Target, a bacteriophage protein from Betaproteobacteria: MANVPLTGTYISSDKNFTFKITSADASNGVIAGTYTTNYSPIGAFASEGNVGHYGWVFSKAQGKDGVAPFNISFGGSQRPDQRPYNIVDSWNGAYLTNNTIVAEGTRSFVNSDGVVEVGSLGTLKFTLG

Starting nanobody binder, numbered sequentially along its chain: QVQLQESGGGLVQAGGSLRLSCAASGSTFGIIVMGWYRQAPGKQRELVAAISRGGSTNYANSVKGRFTISRDNAANTVYLQMNSLKPEDTAVYYCNVFVIRSPRDLTDYWGQGTQVTVSS

Folding the sequences together gives this model.
């Protein structure tokens, strides 16, 4: 298996998030591409550019999918219309040897009391389409 | 569900003033931003002004210094004071609220719109 994530579009199991990898830089772990979510006030919203990072997972533990060759993080922010709010998604997990990503998502946002919250988007599997 | 009721639109001569009001009712928990958009014939809907629960505001450049947004959090009501009105301000004005109840529960609600017509 290659030592970099494959380029392509990874679709979450609930189909509400995508992570498109257009390039992955082996020298620094930077992932260029697009992060898209349907959980946006203006419908589906995409962040573009340097949307993630991957690195090596040096572990002797094995699961059903073998050793996870990379930890991986990715996400984006939503500022779709210049209203005074911001929403930031972060996904953190593992890139597996079968070219899937298992990740936990978090979202930070300002709640109705004006307080920053960080809440879970849950654990999802992203499959190369 | 959030219901929005706008009032205060109408016909006014250039240089005049109007005050728009919008009251939110129903399931109003989670309203974080209230605001006003407008749409003139043949144009896209544009943000006019928005205000957060904490009072932070944003205005379109074309209305800065002439329009003032305010809100009454206890009444879930947003106001737009429009002074020094110009014919270019003629549009349907839509009240908007943005609601976040959880990381996956985000919704915009829109009023029916109120016509503002500024004669020269």
């Amino acid at each position: 298996m290659a030592n970099v994530p494959l380029t392509g579009t990874y679709i979450s199991s609930d189909k509400n998030f995508t992570f498109k990898i257009t390039s992955a830089d082996a020298s620094n772990g930077v992932i260029a591409g697009t992060y898209t979510t349907n959980y946006s006030p203006i419908g589906a919203f995409a962040s573009e550019g340097n949307v993630g990072h991957y690195g090596w997972v040096f572990s002797k533990a094995q699961g059903k999918d073998g050793v996870a060759p990379f930890n991986i993080s990715f996400g984006g922010s939503q500022r779709p219309d210049q209203r005074p709010y911001n929403i930031v998604d972060s996904w953190n997990g593992a890139y597996l040897t079968n070219n899937t990503i298992v990740a936990e998502g978090t979202r930070s946002f300002v709640n109705s009391d004006g307080v920053v919250e960080v809440g879970s988007l849950g654990t999802l599997k992203f499959t190369l389409g | 569900q959030v219901q929005l009721q706008e009032s205060g639109g109408g016909l006014v001569q250039a240089g005049g003033s109007l005050r728009l009001s919008c009251a939110a009712s129903g399931s109003t928990f989670g309203i974080i931003v209230m605001g006003w958009y407008r749409q003139a014939p043949g144009k896209q809907r544009e943000l006019v002004a928005a205000i957060s629960r904490g009072g932070s505001t944003n205005y379109a450049n074309s209305v800065k210094g002439r329009f003032t947004i305010s809100r009454d959090n206890a009444a879930n009501t947003v106001y737009l004071q429009m002074n020094s009105l110009k014919p270019e301000d003629t549009a349907v004005y839509y009240c908007n609220v943005f609601v976040i109840r959880s990381p996956r529960d985000l919704t915009d609600y829109w009023g029916q719109g109120t016509q503002v017509t500024v004669s020269s």

All structures and binding effects described here are computed predictions, and none has been measured.

## Variant 1: position 33

Does V to Q at position 33 make the binder stick better to the target? No, it makes predicted binding worse. In the starting design, V33 of the CDR1 loop rests against the target's R83 and Y85, while the glutamine variant yields no reliable pose. A longer, polar side chain may fit poorly where a compact, nonpolar one sits.

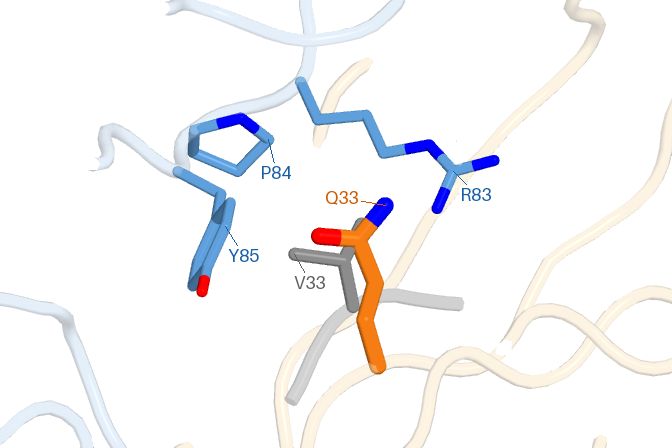
V to Q at position 33, with the old side chain gray, the new one orange and target residues R83, P84 and Y85 blue. Here and below, any dashes link polar atoms that lie close in one sampled model; a bond that most other predictions lack is treated as absent in the text.

## Variant 2: position 29

Does binding get worse or better with F to I at position 29? Worse, the prediction says. F29 in CDR1 only grazes the target's S112, and the variant cannot be placed on the target with confidence. So faint a contact does not explain the loss, though the ring might help shape its own loop.

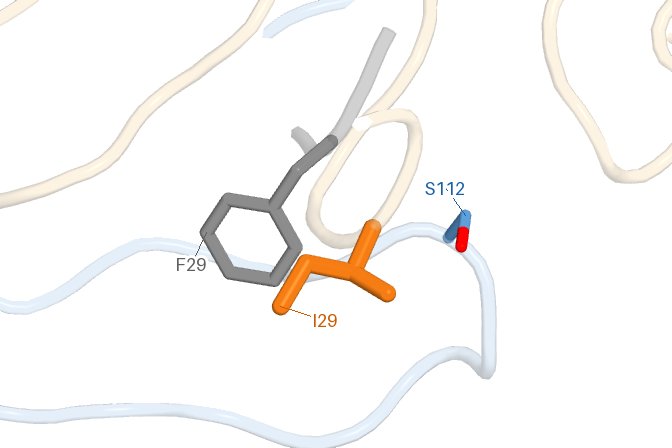
F to I at position 29, beside target residue S112.

## Variant 3: position 98

Would you say F to Y at position 98 raises binding? It doesn't; it is predicted to lower it. F98 in CDR3 lies against the target's P41, R83 and Y85. Tyrosine adds only a hydroxyl, yet no dependable pose emerges, which suggests that a polar group is unwelcome here.

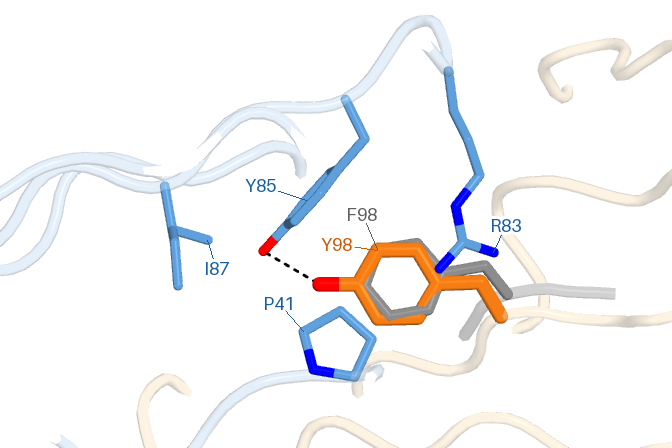
F to Y at position 98, among target residues P41, R83, Y85 and I87.

## Variant 4: position 53

Does R to S at position 53 help the binder hold the target? Yes, it greatly improves predicted binding, and this variant becomes the running best. R53 in CDR2 hydrogen-bonds to the backbone of the target's S112 and touches D113. Serine instead bonds to the backbone of N111 and sits against S112.

Elsewhere, binder A50 gains contact with target P84, while binder Y37 loses its hydrogen bond to target D81 and binder P103 leaves target F109. A small polar residue may let CDR2 settle more comfortably against the target.

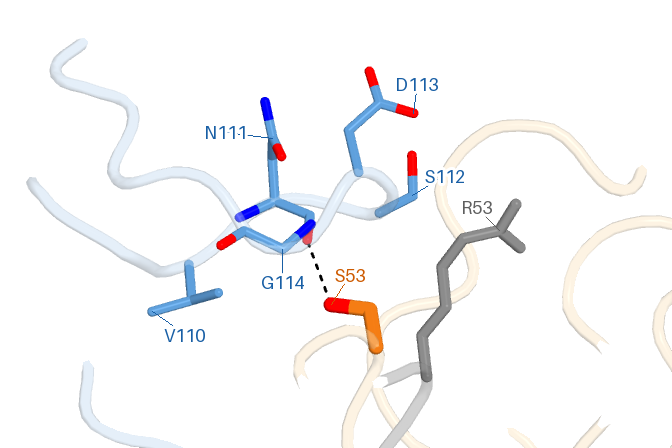
R to S at position 53, beside the target stretch from V110 to G114.

## Variant 5: position 104

Is binding worse or better with R to W at position 104? Far worse than the running best, by prediction. R104 in CDR3 forms a salt bridge with the target's D14, lies against Y39 and L121, and hydrogen-bonds to the L121 backbone. The tryptophan variant has no trustworthy pose. Its rigid, uncharged ring probably cannot replace arginine's combination of reach and charge.

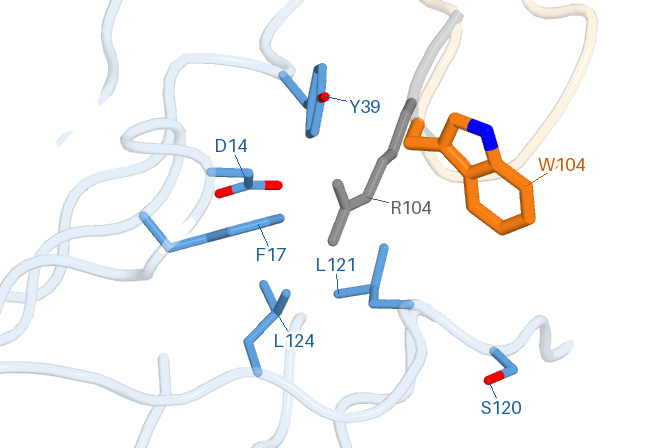
R to W at position 104, with target residues including D14, F17, Y39 and L121.

## Variant 6: position 98

Does F to D at position 98 raise binding? It doesn't; computed binding falls sharply. The binder's F98 touches the target's P41, R83, Y85 and I87. Aspartate stays against P41 and R83, adding a salt bridge to R83 and a hydrogen bond to Y85, but gives up the packing against Y85 and I87. Binder V33 and L47 also lose touch with R83. The new polar bonds apparently cannot repay the loss of a nonpolar ring.

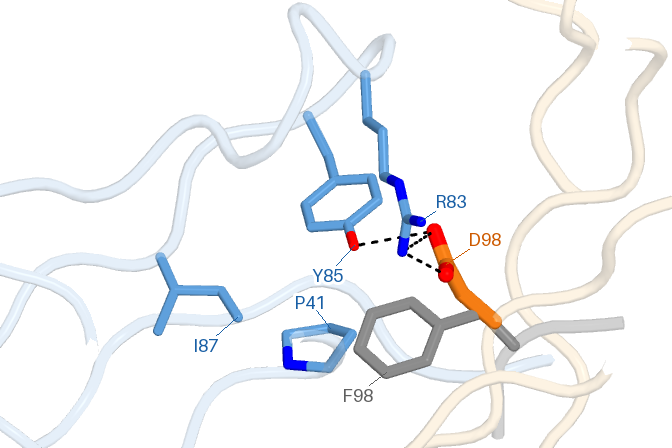
F to D at position 98, among target residues P41, R83, Y85 and I87.

## Variant 7: position 32

Does I to Y at position 32 make the binder stick better? No, it makes predicted binding much worse. I32 in CDR1 leans on the target's N111 and S112, and with tyrosine the complex cannot be modelled confidently. The large ring may be the wrong shape for a space that suits a shorter, branched side chain.

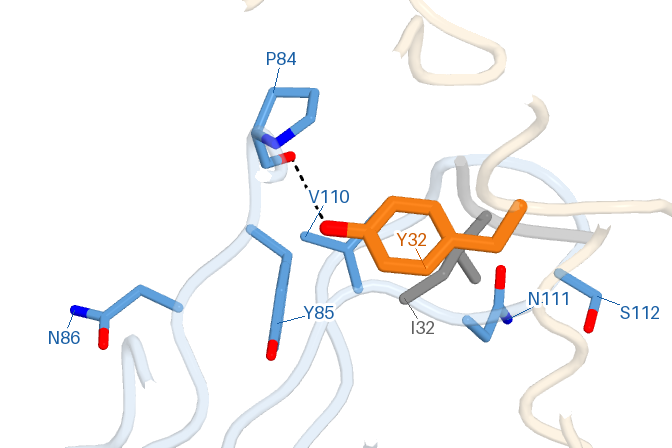
I to Y at position 32, with target residues P84 to N86 and V110 to S112.

## Variant 8: position 51

Can you tell whether binding gets worse or better with I to V at position 51? Better, according to the prediction, so V51 joins S53 in the running best. Both side chains at this CDR2 position only brush the target's P84. The contacts do not explain the gain, which might come from packing within the binder.

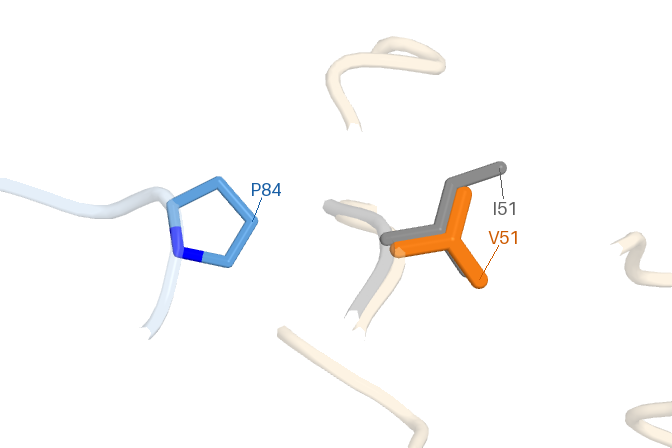
I to V at position 51, near target residue P84.

## Variant 9: position 108

Would you expect D to N at position 108 to raise binding? It does in the prediction, and N108 is carried forward with V51 and S53. D108 in CDR3 makes a salt bridge with the target's R83. Asparagine holds R83 through a hydrogen bond and adds another to the backbone of target P41. An amide can donate as well as accept hydrogen bonds, which seems to be worth more here than the charge.

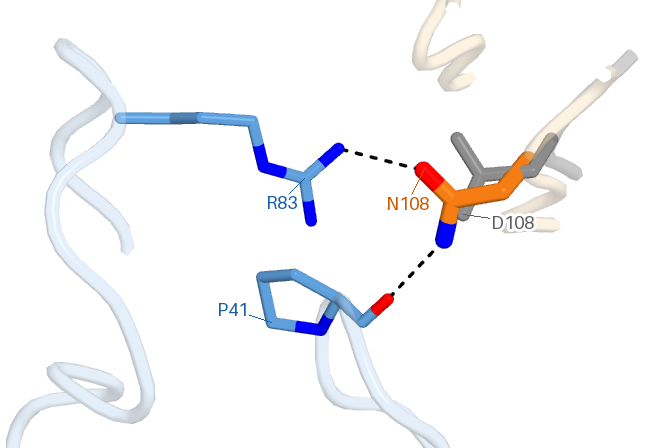
D to N at position 108, with target residues P41 and R83.

## Variant 10: position 52

Does S to T at position 52 tighten the binder's grip? No, it makes predicted binding far worse. Either residue in CDR2 rests on the target's P84. With threonine, however, binder S53 moves its hydrogen bond from the backbone of target N111 to that of S112, and binder V33 loses P84. The extra methyl group may nudge its neighbors out of place.

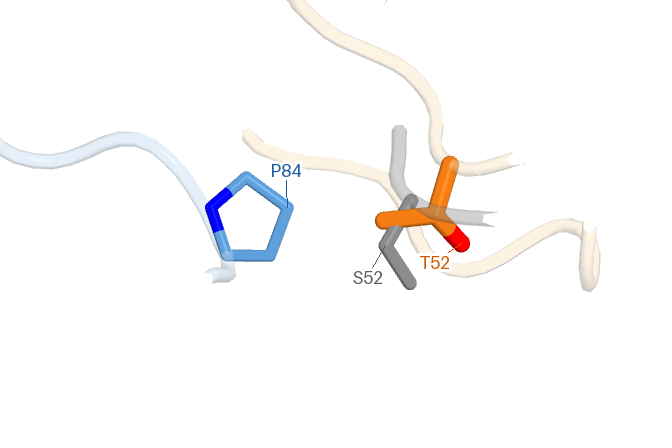
S to T at position 52, beside target residue P84.

## Variant 11: position 30

Does binding get worse or better with G to Y at position 30? Much worse, as computed. G30 in CDR1 scarcely reaches the target's S112, whereas tyrosine contacts V110, S112, D113 and G114 and forms a backbone-to-backbone hydrogen bond with S112.

Meanwhile, binder I32 shifts from target N111 and S112 to V110, and binder Y37 loses target R83. The added contacts seem to come at the expense of more useful ones, and the loop may also need glycine's flexibility.

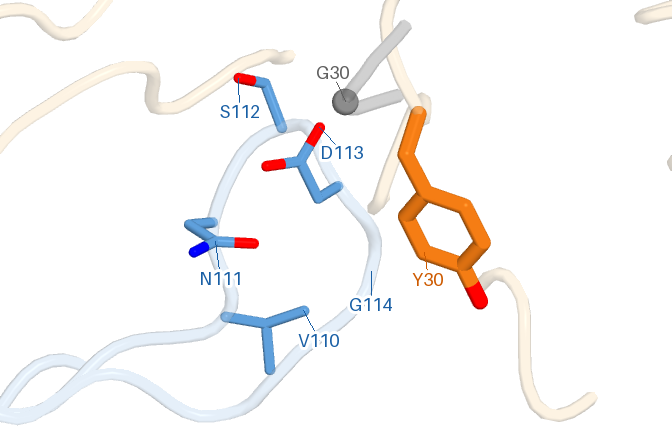
G to Y at position 30, with the old binder laid onto the new pose beside target residues V110 to G114.

## Variant 12: position 98

With V51 and N108 now in the binder, does F to D at position 98 raise binding? It doesn't; it again lowers predicted binding steeply. Aspartate keeps the target's P41 and forms a salt bridge with R83, but loses the ring's contacts with Y85 and I87. Since binder D108 is gone, competition between acids for R83 is an unlikely explanation, and lost nonpolar packing fits both aspartate variants better.

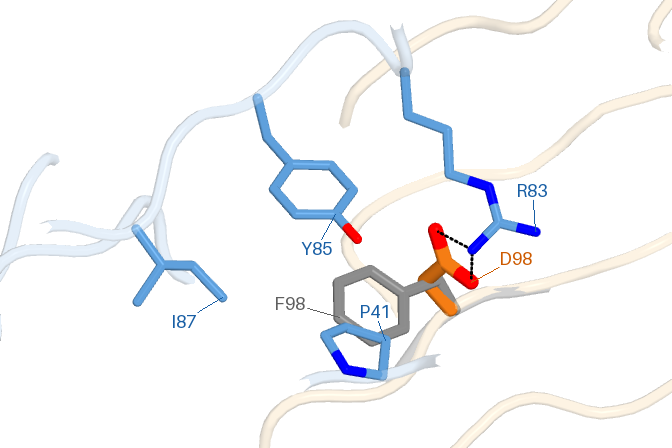
F to D at position 98, with target residues P41, R83, Y85 and I87.

## Variant 13: position 32

Does I to M at position 32 make the binder hold on better? No, predicted binding gets worse. Isoleucine contacts the target's N111 and S112, while methionine lies against Y85 and V110 instead. Taken with the tyrosine result, this suggests that isoleucine's compact, branched shape matters and that hydrophobicity alone is not enough.

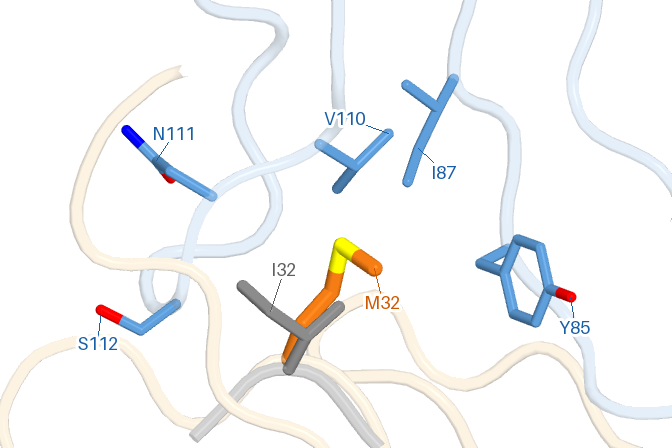
I to M at position 32, with target residues Y85, I87, V110, N111 and S112.

## Variant 14: position 33

Is binding worse or better with V to I at position 33? Worse, by prediction. Isoleucine touches the same target residues as valine, R83, P84 and Y85, but binder Y37 loses R83 and binder F98 loses Y85. As with glutamine, a side chain larger than valine may crowd this patch.

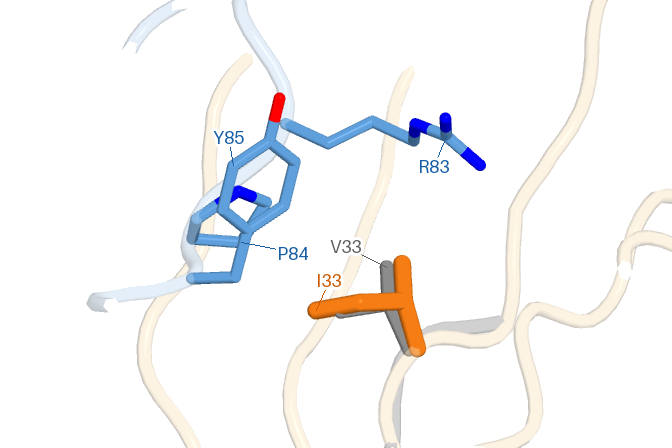
V to I at position 33, beside target residues R83, P84 and Y85.

## Variant 15: position 106

Would you say L to G at position 106 raises binding? It doesn't; modelled binding drops a long way. L106 in CDR3 covers the target's Y39 and S40, while glycine hardly reaches them or N38. Other contacts rearrange, with binder F98 losing target Y85 and binder P103 no longer packing against target R107. Removing the side chain probably both strips away packing and loosens the loop.

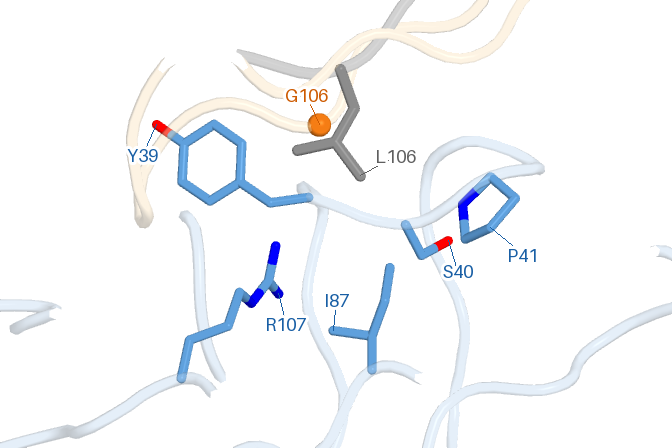
L to G at position 106, with target residues Y39, S40, P41, I87 and R107.

## What this target wants from a binder

The best design overall combines three substitutions: I to V at position 51, R to S at position 53 and D to N at position 108. It is predicted to bind far better than the starting design, and its interface is modelled with confidence.

Its sequence: QVQLQESGGGLVQAGGSLRLSCAASGSTFGIIVMGWYRQAPGKQRELVAAVSSGGSTNYANSVKGRFTISRDNAANTVYLQMNSLKPEDTAVYYCNVFVIRSPRDLTNYWGQGTQVTVSS

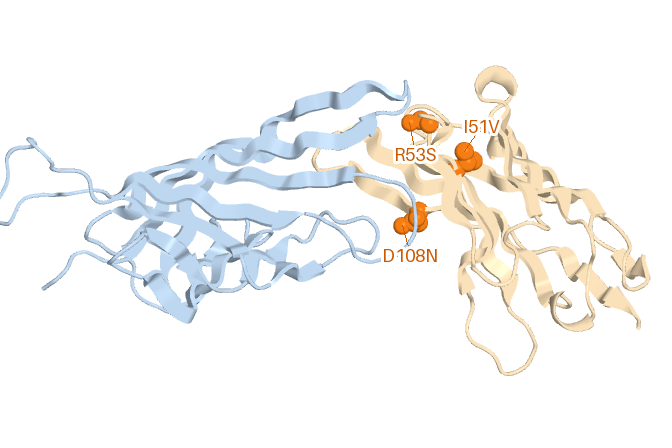
The whole final complex, with the target pale blue, the binder pale orange and the side chains that differ from the start as orange spheres.

The predictions favor a CDR3 that pairs nonpolar packing with well-placed polar bonds. That means phenylalanine at 98 against the target's P41, Y85 and I87, leucine at 106 over Y39 and S40, arginine at 104 reaching D14, and asparagine at 108 linking P41 and R83. Binder I100 and P103 also line the interface, though no variant tests them.

In CDR1 and CDR2, the predictions favor compact side chains at the contact points: valine at 33 and serine at 52 by the target's P84, and isoleucine at 32 and serine at 53 by its N111 and S112. At the margins, they prefer the binder's F29, G30 and V51.

They argue against added bulk at binder positions 30, 32, 33 and 52, polar groups at 98, and giving up the arginine at 104 or the leucine at 106. A new salt bridge or a wider footprint is no guarantee of stronger predicted binding when existing packing is lost along the way.